# Fitting a minibinder to mouse Prolactin-3B1

This site on mouse Prolactin-3B1 posed a problem of mixed chemistry. Methionines, leucines and aromatic residues offered nonpolar surface, while another stretch was rich in arginine and lysine. A binder had to cover the greasy parts without leaving charged groups cut off from both water and a partner.

Target sequence: LPNYRLPTESLYQRVIVVSHNAHDLASKAFMEFEMKFGRTAWTYGLMLSPCHTAAILTPENSEQVHQTTSEDLLKVSITILQAWEEPLKHMVAAVAALPHVPDTLLSRTKELEERIQGLLEGLKIIFNRVYPGAVASDYTFWSAWSDLQSSDESTKNSALRTLWRCVRRDTHKVDNYLKVLKCRDVHNNNC

Starting minibinder, 94 residues: TIEEEIEEQEKFVDENFKGDPEAYRDLKKFIDKLKELAEKFSPEEMAEILTKFLQGEDDGDDDFFAEFSSDDFRGSLSFDFALALAFHLLRYLQ

The two are predicted to dock like this:
Amino acid sequence: LPNYRLPTESLYQRVIVVSHNAHDLASKAFMEFEMKFGRTAWTYGLMLSPCHTAAILTPENSEQVHQTTSEDLLKVSITILQAWEEPLKHMVAAVAALPHVPDTLLSRTKELEERIQGLLEGLKIIFNRVYPGAVASDYTFWSAWSDLQSSDESTKNSALRTLWRCVRRDTHKVDNYLKVLKCRDVHNNNC
Amino acid sequence: TIEEEIEEQEKFVDENFKGDPEAYRDLKKFIDKLKELAEKFSPEEMAEILTKFLQGEDDGDDDFFAEFSSDDFRGSLSFDFALALAFHLLRYLQ
């Protein structure tokens, strides 16, 4: 049997490429959704609805990220992505049910789900290799999806807007943490 | 005009963000950039600039929002407000 396990540096590079792509998809899908279905540009209150991932304690700026160990950065990245597994399935269904939904929005949403799943799998491989025997956080809480099931279209669109805002922000956070991890653990802070 | 619409949004921010000094400060900087761009570019060019910003594209030479590209800002609540304002202005231009 060939022994072709990728070097850890190569795994980091691959997950960073997938992470950039996931954030790009999230940003473009958010724009596309907001321009087609966002009717209340003035409702800053709707933009402030808390993300379901707000319960996950994350480093929120560069100083806090620097103070976080590599193990904890990788753990929190995995926890964030786990929190998106179920919501993304429901987002795909909700987008598919929108009236006159652009094909590009639906395809970007499906692709985002695939990229998040692949990213999560890749991060788990890295985590188990680098921190064997450590326990990754098992956080999958998202029970407030009922608004996506609402018969009221305004309620569904508001919930979906919140999810798009949050997944763009969370994919940005994970992308940033992975860049820091690679810089720290592959390039010895020579970035 | 886009300049007048930016001014109207600035009034909204001045009136409604008094209780959030960090967001207020960040949004005023973003609005100042929007005014600068609106003086230099046509409405059609502004729509293209805002579209690239909203899509998250960083094309280097054309990144008019480079000073707003830090990871700290782009992960903040202030950035969510900046996005909302950008969406509003793009809709106004279309």
């Amino acid at each position: 049997l060939p022994n072709y396990r990728l070097p850890t540096e190569s795994l980091y590079q691959r997950v960073i490429v997938v992470s950039h792509n996931a954030h790009d998809l999230a940003s473009k899908a958010f724009m596309e959704f907001e321009m087609k279905f966002g009717r209340t540009a003035w409702t800053y209150g709707l933009m402030l609805s808390p993300c379901h991932t707000a319960a996950i304690l994350t480093p929120e700026n560069s100083e806090q990220v620097h103070q976080t160990t590599s193990e904890d950065l990788l753990k929190v990245s995995i926890t964030i992505l786990q929190a998106w597994e179920e919501p993304l399935k429901h987002m795909v269904a909700a987008v598919a049910a929108l009236p006159h939904v652009p094909d590009t929005l639906l395809s970007r949403t499906k692709e985002l789900e695939e990229r998040i799943q692949g990213l999560l799998e890749g991060l788990k491989i890295i985590f188990n290799r680098v921190y064997p025997g450590a326990v990754a956080s098992d956080y999958t809480f998202w029970s407030a999806w009922s608004d996506l099931q609402s018969s009221d279209e305004s309620t569904k669109n508001s919930a979906l807007r919140t999810l798009w805002r949050c997944v763009r922000r969370d994919t940005h956070k994970v992308d940033n943490y992975l860049k820091v991890l690679k810089c720290r653990d592959v390039h010895n802070n020579n970035c | 005009t886009i300049e007048e619409e930016i001014e109207e949004q600035e009034k909204f921010v001045d009136e409604n963000f008094k209780g959030d000094p960090e967001a207020y400060r960040d949004l005023k900087k973003f609005i100042d950039k929007l005014k600068e761009l609106a003086e230099k570019f046509s409405p059609e060019e502004m729509a293209e600039i805002l579209t690239k910003f909203l899509q998250g594209e960083d094309d280097g030479d054309d990144d008019f929002f480079a000073e707003f590209s830090s990871d700290d800002f782009r992960g903040s609540l202030s950035f969510d407000f900046a996005l909302a304002l950008a969406f509003h202005l793009l809709r106004y231009l279309q």

All structures and binding outcomes here were computed, and none was measured in an experiment. A script made each mutant from the template, meaning the best design so far, and swaps were carried forward only when the mutant ranked higher. Swaps always name binder positions.

## L54N/Q55E/D80E/F87Y

In binder helix 3, Leu54 touched target Met31, and Gln55 touched target Lys28 and Met31. In helix 5, Asp80 formed salt bridges with the target's Arg165, Arg168 and Arg169, while Phe87 covered its Phe30, Met31, Glu34 and Met35.

The mutant ranked level with the template. Asn54 and Glu55 kept the old partners, Glu80 paired only with target Arg165, and Tyr87 left target Met35. New packing on target Met47 may have offset the losses.

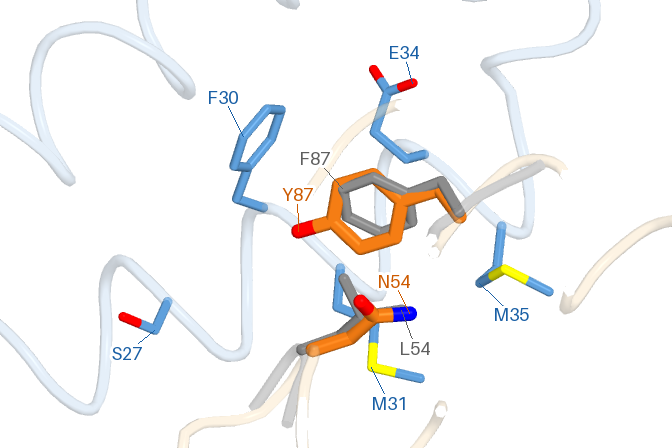
F87Y and L54N near target Phe30, Met31, Glu34 and Met35, with old side chains gray, new ones orange and target residues blue. The close-ups each come from a single predicted structure, whose polar contacts are dashed; the text follows the consensus of the predictions, so the two can differ.

## Q55L

Binder Gln55 lay against target Lys28 and Met31. Leucine there was neither favored nor disfavored by the calculation. It met the same residues, suggesting that this contact did not depend on the amide.

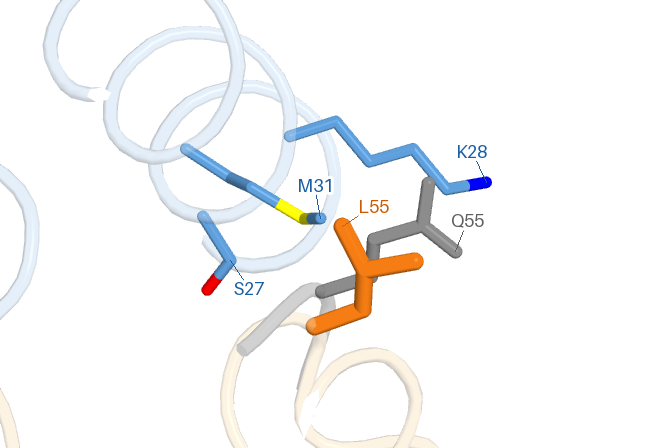
Q55L beside target Ser27, Lys28 and Met31.

## F81R

Phe81, in binder helix 5, rested on target Tyr44 and Leu48. The swap to arginine left the ranking about the same. Arg81 kept the leucine contact, and binder Gln9, Val13 and Phe17 reached the tyrosine, perhaps compensating for the missing ring.

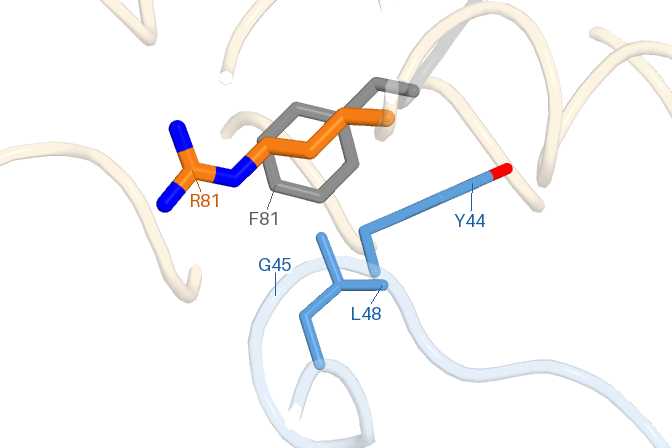
F81R with target Tyr44, Gly45 and Leu48.

## D71Q/R74E/S76W/F81Y

In binder helix 4, Asp71 met target His172, Asn176 and Lys179, and Arg74 met target Arg168 and His172. The binder's loop residue Ser76 grazed target Arg169, and its Phe81 touched target Tyr44 and Leu48.

This mutant scored below the template. Trp76 reached target Glu60, Arg169, His172 and Lys173, and Tyr81 shifted to target Gly45 and Leu46. However, Gln71 lacked the salt bridge to target Lys179, Glu74 almost left the interface, and binder Asp72 lost its hydrogen bonds to target Ser62. Disruption along helix 4 probably outweighed the gains, though no single swap could be blamed.

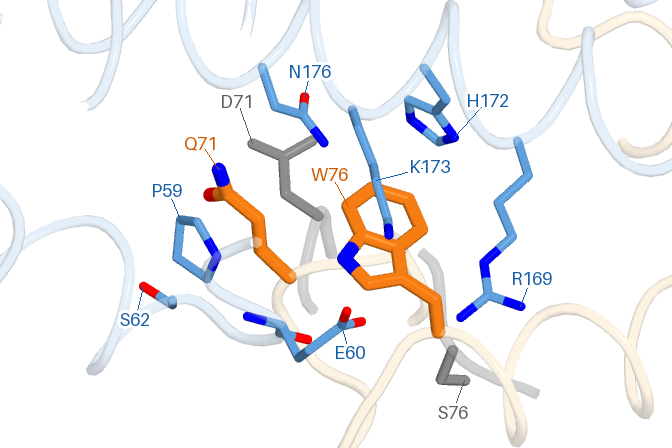
D71Q and S76W among target Glu60, Ser62, Arg169, His172, Lys173 and Asn176.

## D71E

Binder Asp71 paired with target Lys179 and touched target His172 and Asn176. Lengthening it to glutamate made no real difference to the rank. Glu71 kept the salt bridge and hydrogen-bonded to the histidine, so either acid seemed to fit.

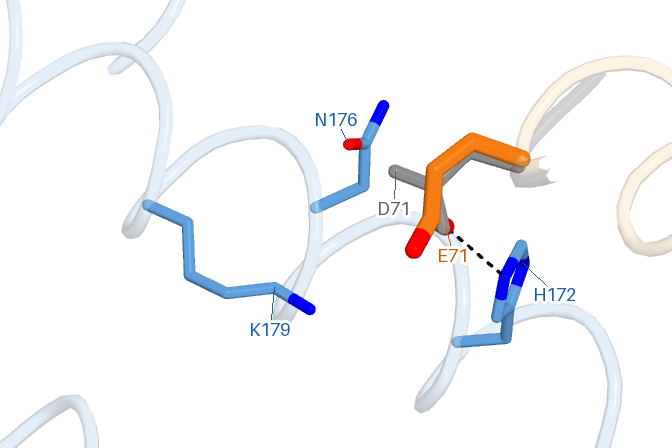
D71E facing target His172, Asn176 and Lys179.

## L54Q/L90V

Binder Leu54 contacted target Met31, and Leu90 in binder helix 5 contacted target Met35. The calculation disfavored the pair of swaps. Each new residue still reached its methionine, but binder Thr51 left target Met31, and Asp80 lost its salt bridge to target Arg169. Thinner nonpolar cover was a possible cause, with each swap's share unknown.

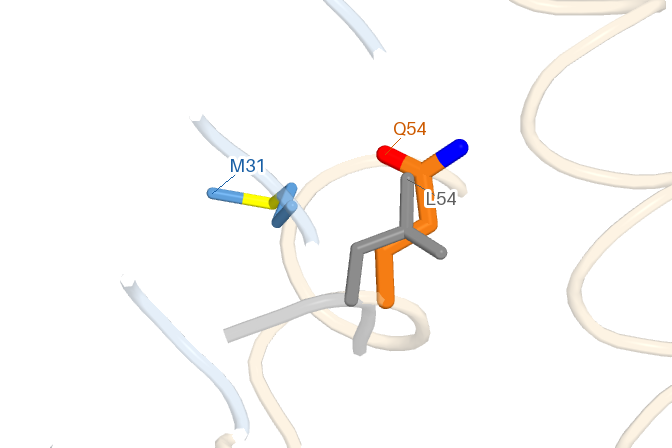
L54Q next to target Met31.

## Q55N/R74Q/F81R/Q94S

Binder Gln55 touched target Lys28 and Met31, Arg74 touched target Arg168 and His172, and Phe81 touched target Tyr44 and Leu48. The binder's terminal Gln94 only brushed target Met35.

The mutant scored about even with the template. Asn55 and Gln74 preserved the old contacts, while Arg81 and Ser94 scarcely reached the target. The ring at position 81 again appeared dispensable.

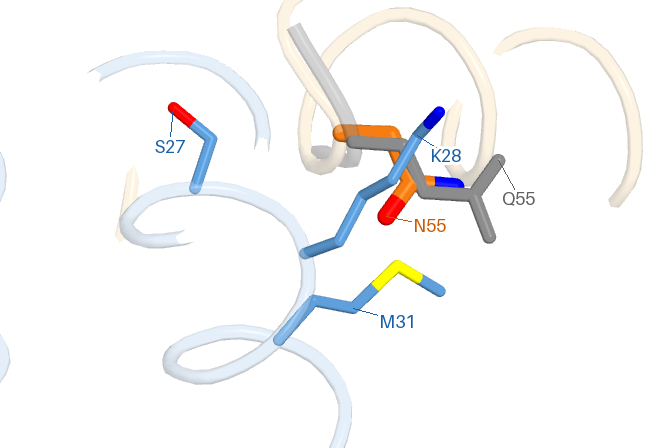
Q55N alongside target Ser27, Lys28 and Met31.

## D72F

Asp72, in binder helix 4, sat against target Asn61 and hydrogen-bonded to the side chain and backbone of target Ser62. With phenylalanine there, the mutant ranked higher and became the template.

The ring spread across target Glu60, Asn61, Ser62 and Val65. Exposed hydrogen bonds often yield little because water can replace them, so broader packing was probably worth more. Removing an acid near target Glu60 may also have helped.

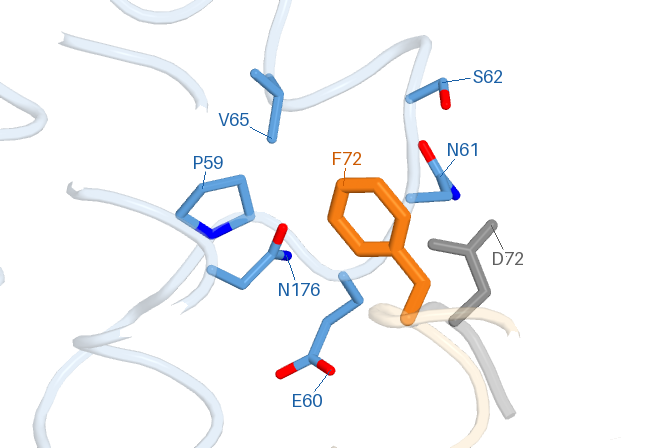
D72F with target Glu60, Asn61, Ser62 and Val65.

## L77E

Leu77, in binder helix 5, made only glancing contact with target Leu48 and Arg169. Glutamate ranked about the same. It formed a salt bridge with that arginine, but the cost of partly dehydrating the charges may have cancelled the benefit.

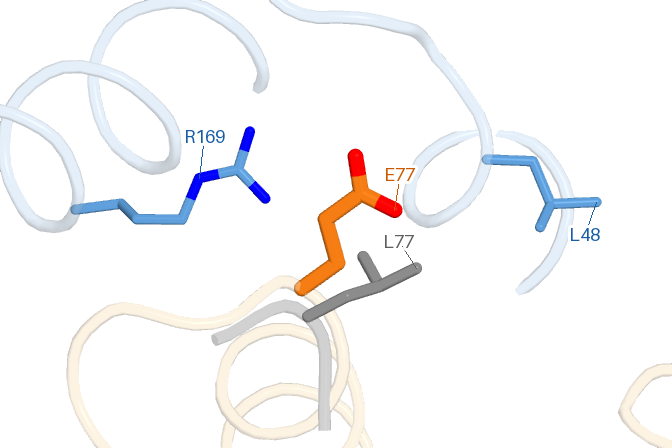
L77E near target Leu48 and Arg169.

## F81R/F87L

In this template, binder Phe81 lay on target Gly45 and Leu48, and Phe87 on target Phe30, Met31, Glu34 and Met35. Replacing both rings left the rank essentially unchanged. Arg81 moved to target Leu46, and Leu87 kept its predecessor's partners except Met31. Fresh contacts from binder Phe12, Asn16 and Phe17 to target Met47 may have compensated.

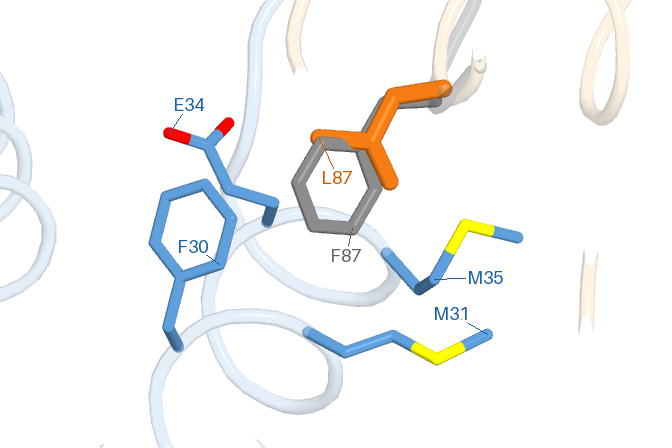
F87L among target Phe30, Met31, Glu34 and Met35.

## Q9M/F12Y

In binder helix 1, Gln9 leaned on and hydrogen-bonded to target Trp42, while Phe12 touched target Trp42, Thr43 and Leu46. The mutant was favored by the calculation, and both swaps joined D72F in the template.

Met9 and Tyr12 kept the same partners, without the hydrogen bond. Binder Ala84 shifted from target Trp42 to Gly45, and binder Leu85 gained target Leu46. Methionine's flexible, polarizable side chain suits an indole ring and may have helped this region settle, but neither swap was tested alone.

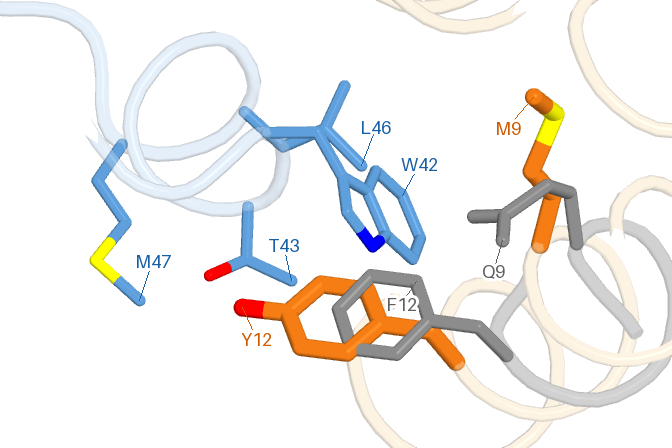
Q9M and F12Y around target Trp42, Thr43, Leu46 and Met47.

## G75T

Gly75, in binder helix 4, hydrogen-bonded through its backbone to target Arg169. The threonine mutant scored far below the template. Thr75 found no stable contact, the binder's pose shifted, and its Glu57 lost a salt bridge to target Lys28. In this sequence background, a branched side chain may have been hard to accommodate.

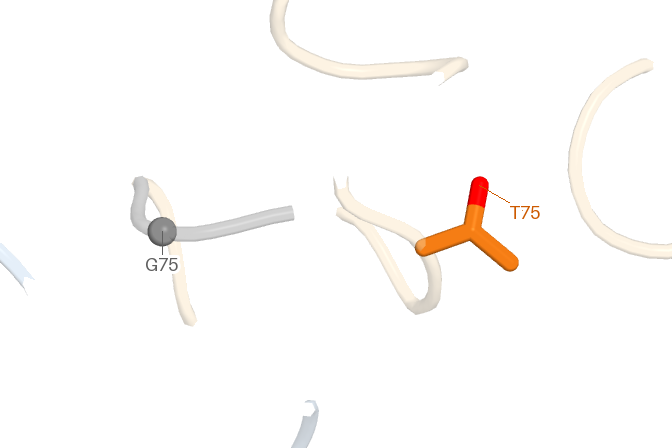
G75T, with the old binder overlaid on the new pose.

## R74Q

Binder Arg74 rested on target His172, with its backbone hydrogen-bonded to target Arg168. Glutamine ranked slightly lower. It retained both interactions, so the local contacts did not explain the small drop.

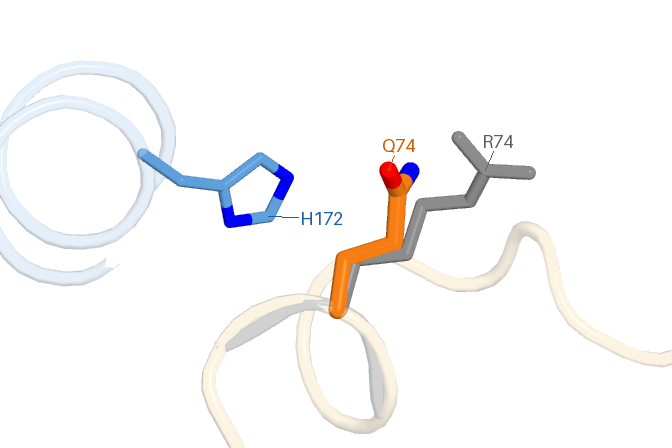
R74Q beside target His172.

## D71Y/Q94W

Binder Asp71 engaged target His172, Asn176 and Lys179, whereas Gln94 hardly reached target Met35. The calculation strongly disfavored this mutant.

Trp94 packed against the methionine, but Tyr71 had no lasting partner and the pose changed. Putting a bulky ring in a small acid's polar niche was a plausible cause, although the tryptophan could also have contributed.

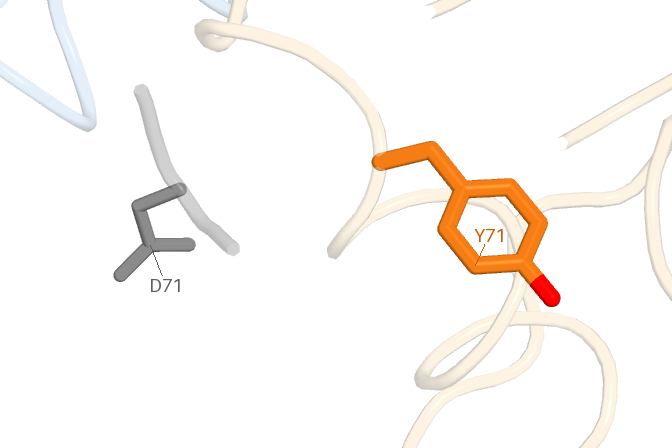
D71Y, with the earlier binder superimposed on the new pose.

## L85W

Leu85, in binder helix 5, touched target Trp42 and Leu46. Tryptophan there ranked lower than the template. Trp85 kept only the contact with target Trp42, while binder Met9 lost that residue and binder Tyr12 left target Thr43 and Leu46. The larger ring probably crowded helix 1 out of position.

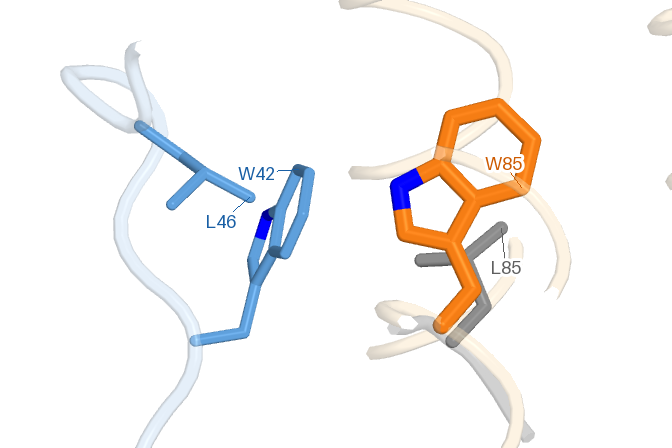
L85W with target Trp42 and Leu46.

## Q55L/L77E/F81R/F87L

Binder Gln55 contacted target Lys28 and Met31, and Leu77 now lay against target Arg169. Binder Phe81 covered target Leu46 and Leu48, and Phe87 covered target Phe30, Met31 and Glu34.

Together the swaps scored on a par with the template. Leu55 kept the same partners, Glu77 turned to target Leu48, and Leu87 met target Glu34 and Met35. Arg81 preserved the packing and added a hydrogen bond to the backbone of target Leu46. Its hydrocarbon stem may have stood in for the ring.

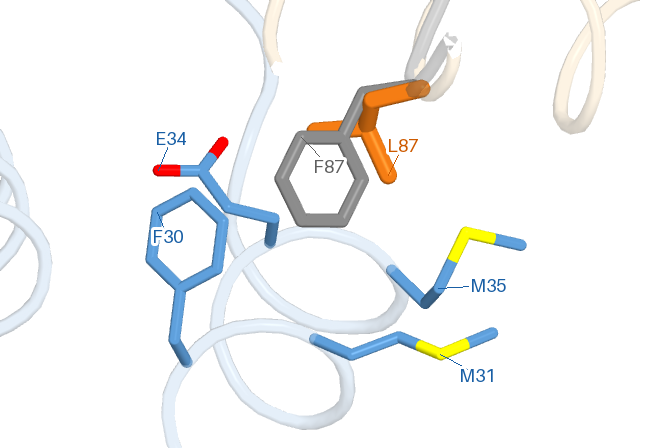
F87L shown with target Phe30, Met31, Glu34 and Met35.

## Q55L/F72D

Binder Gln55 touched target Lys28 and Met31, and Phe72 spanned target Glu60, Asn61, Ser62 and Val65. The mutant scored slightly below the template.

Leu55 held the same contacts. Asp72 recovered its hydrogen bonds to target Ser62 but did not reach target Glu60 or Val65. Since Q55L alone had been neutral earlier, losing the ring was the likelier cause.

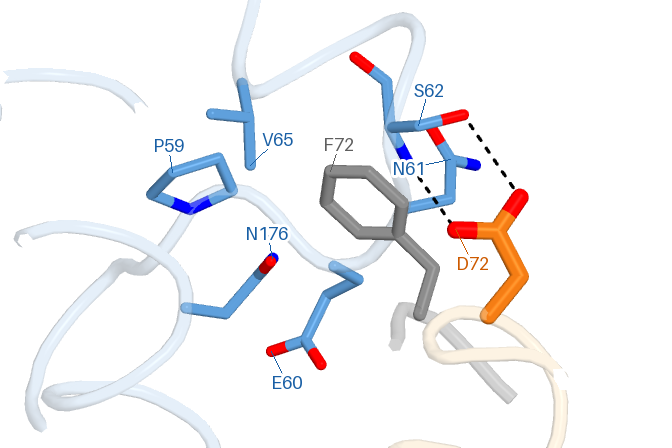
F72D near target Glu60, Asn61, Ser62 and Val65.

## L77E with Met9 and Tyr12 present

Binder Leu77, which touched target Arg169, was again swapped alone for glutamate. The calculation showed no preference. This time Glu77 rested on target Leu48 without a salt bridge, suggesting that the earlier charge pairing was not a dependable feature.

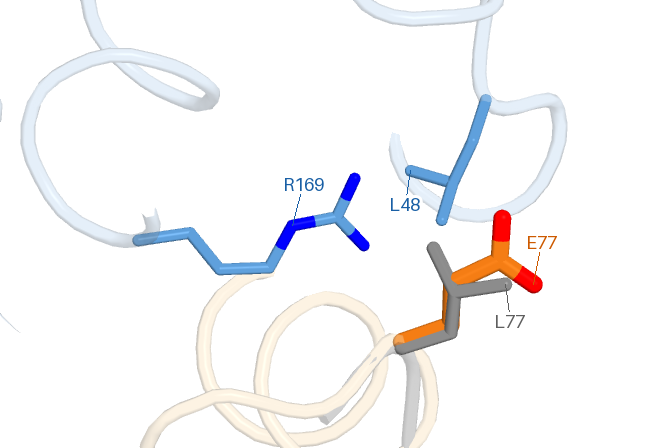
L77E alongside target Leu48 and Arg169.

## L54V/Q55L/D59K/G75T

Binder Leu54 touched target Met31, and Gln55 touched target Lys28 and Met31. Asp59, in a binder loop, had no regular partner, while the backbone of Gly75 bonded to target Arg169.

This mutant scored above the template and replaced it. Val54 stayed on target Met31, Leu55 added target Ser27, and Lys59 made no consistent contact. Thr75 packed against target His172 and Lys173, although the same swap alone had been strongly disfavored. The accompanying swaps may have allowed a seating with room for threonine, but the gain could be assigned only to the group.

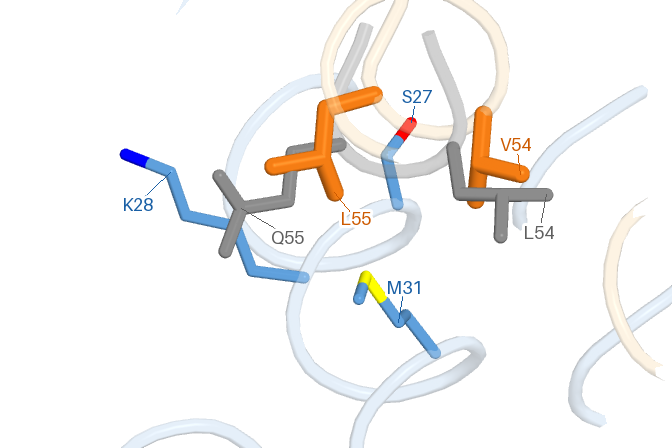
L54V and Q55L beside target Ser27, Lys28 and Met31.

## The resulting design

The best design carried Q9M/F12Y/L54V/Q55L/D59K/D72F/G75T. It ranked far higher than the start, and its interface was predicted with confidence.

Final sequence: TIEEEIEEMEKYVDENFKGDPEAYRDLKKFIDKLKELAEKFSPEEMAEILTKFVLGEDKGDDDFFAEFSSDFFRTSLSFDFALALAFHLLRYLQ

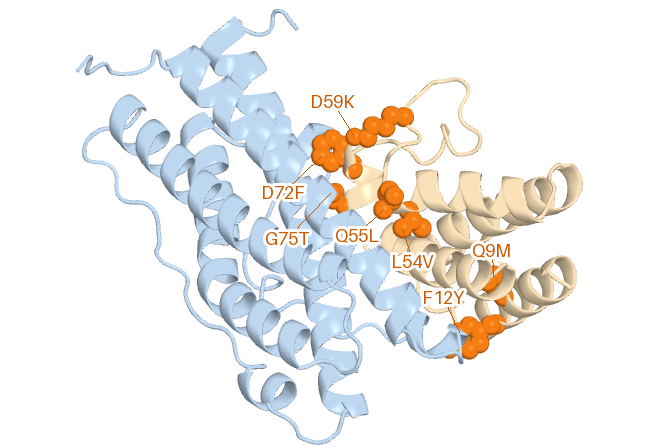
The whole final complex, with the target pale blue, the binder pale orange and side chains that differ from the start as orange spheres.

## What the predictions favored against this target

The predictions favored nonpolar cover over several patches. The clearest case was phenylalanine at binder position 72, lying across target Glu60, Asn61, Ser62 and Val65. Around target Trp42 and Leu46, they favored binder Met9 and Tyr12 together, with leucine at 85. Binder Val54, Leu55, Phe87 and Leu90 covered the helix bearing target Met31 and Met35.

Acids faced the target's basic stretch. Binder Asp80 paired with target Arg165, Arg168 and Arg169, and either aspartate or glutamate at binder position 71 reached target Lys179, though some mutants lost individual bridges without falling in rank. Arginine was slightly preferred to glutamine at binder position 74. Positions 55, 77, 81 and 87 tolerated a range of side chains, and an extra acid at 77 brought no gain.

The changes to avoid, by these predictions, were tryptophan at 85, a return to aspartate at 72, and the combinations L54Q/L90V, D71Y/Q94W and D71Q/R74E/S76W/F81Y. Binder position 75 depended on context: threonine was strongly disfavored as a lone swap and appeared in a favored design only together with L54V/Q55L/D59K.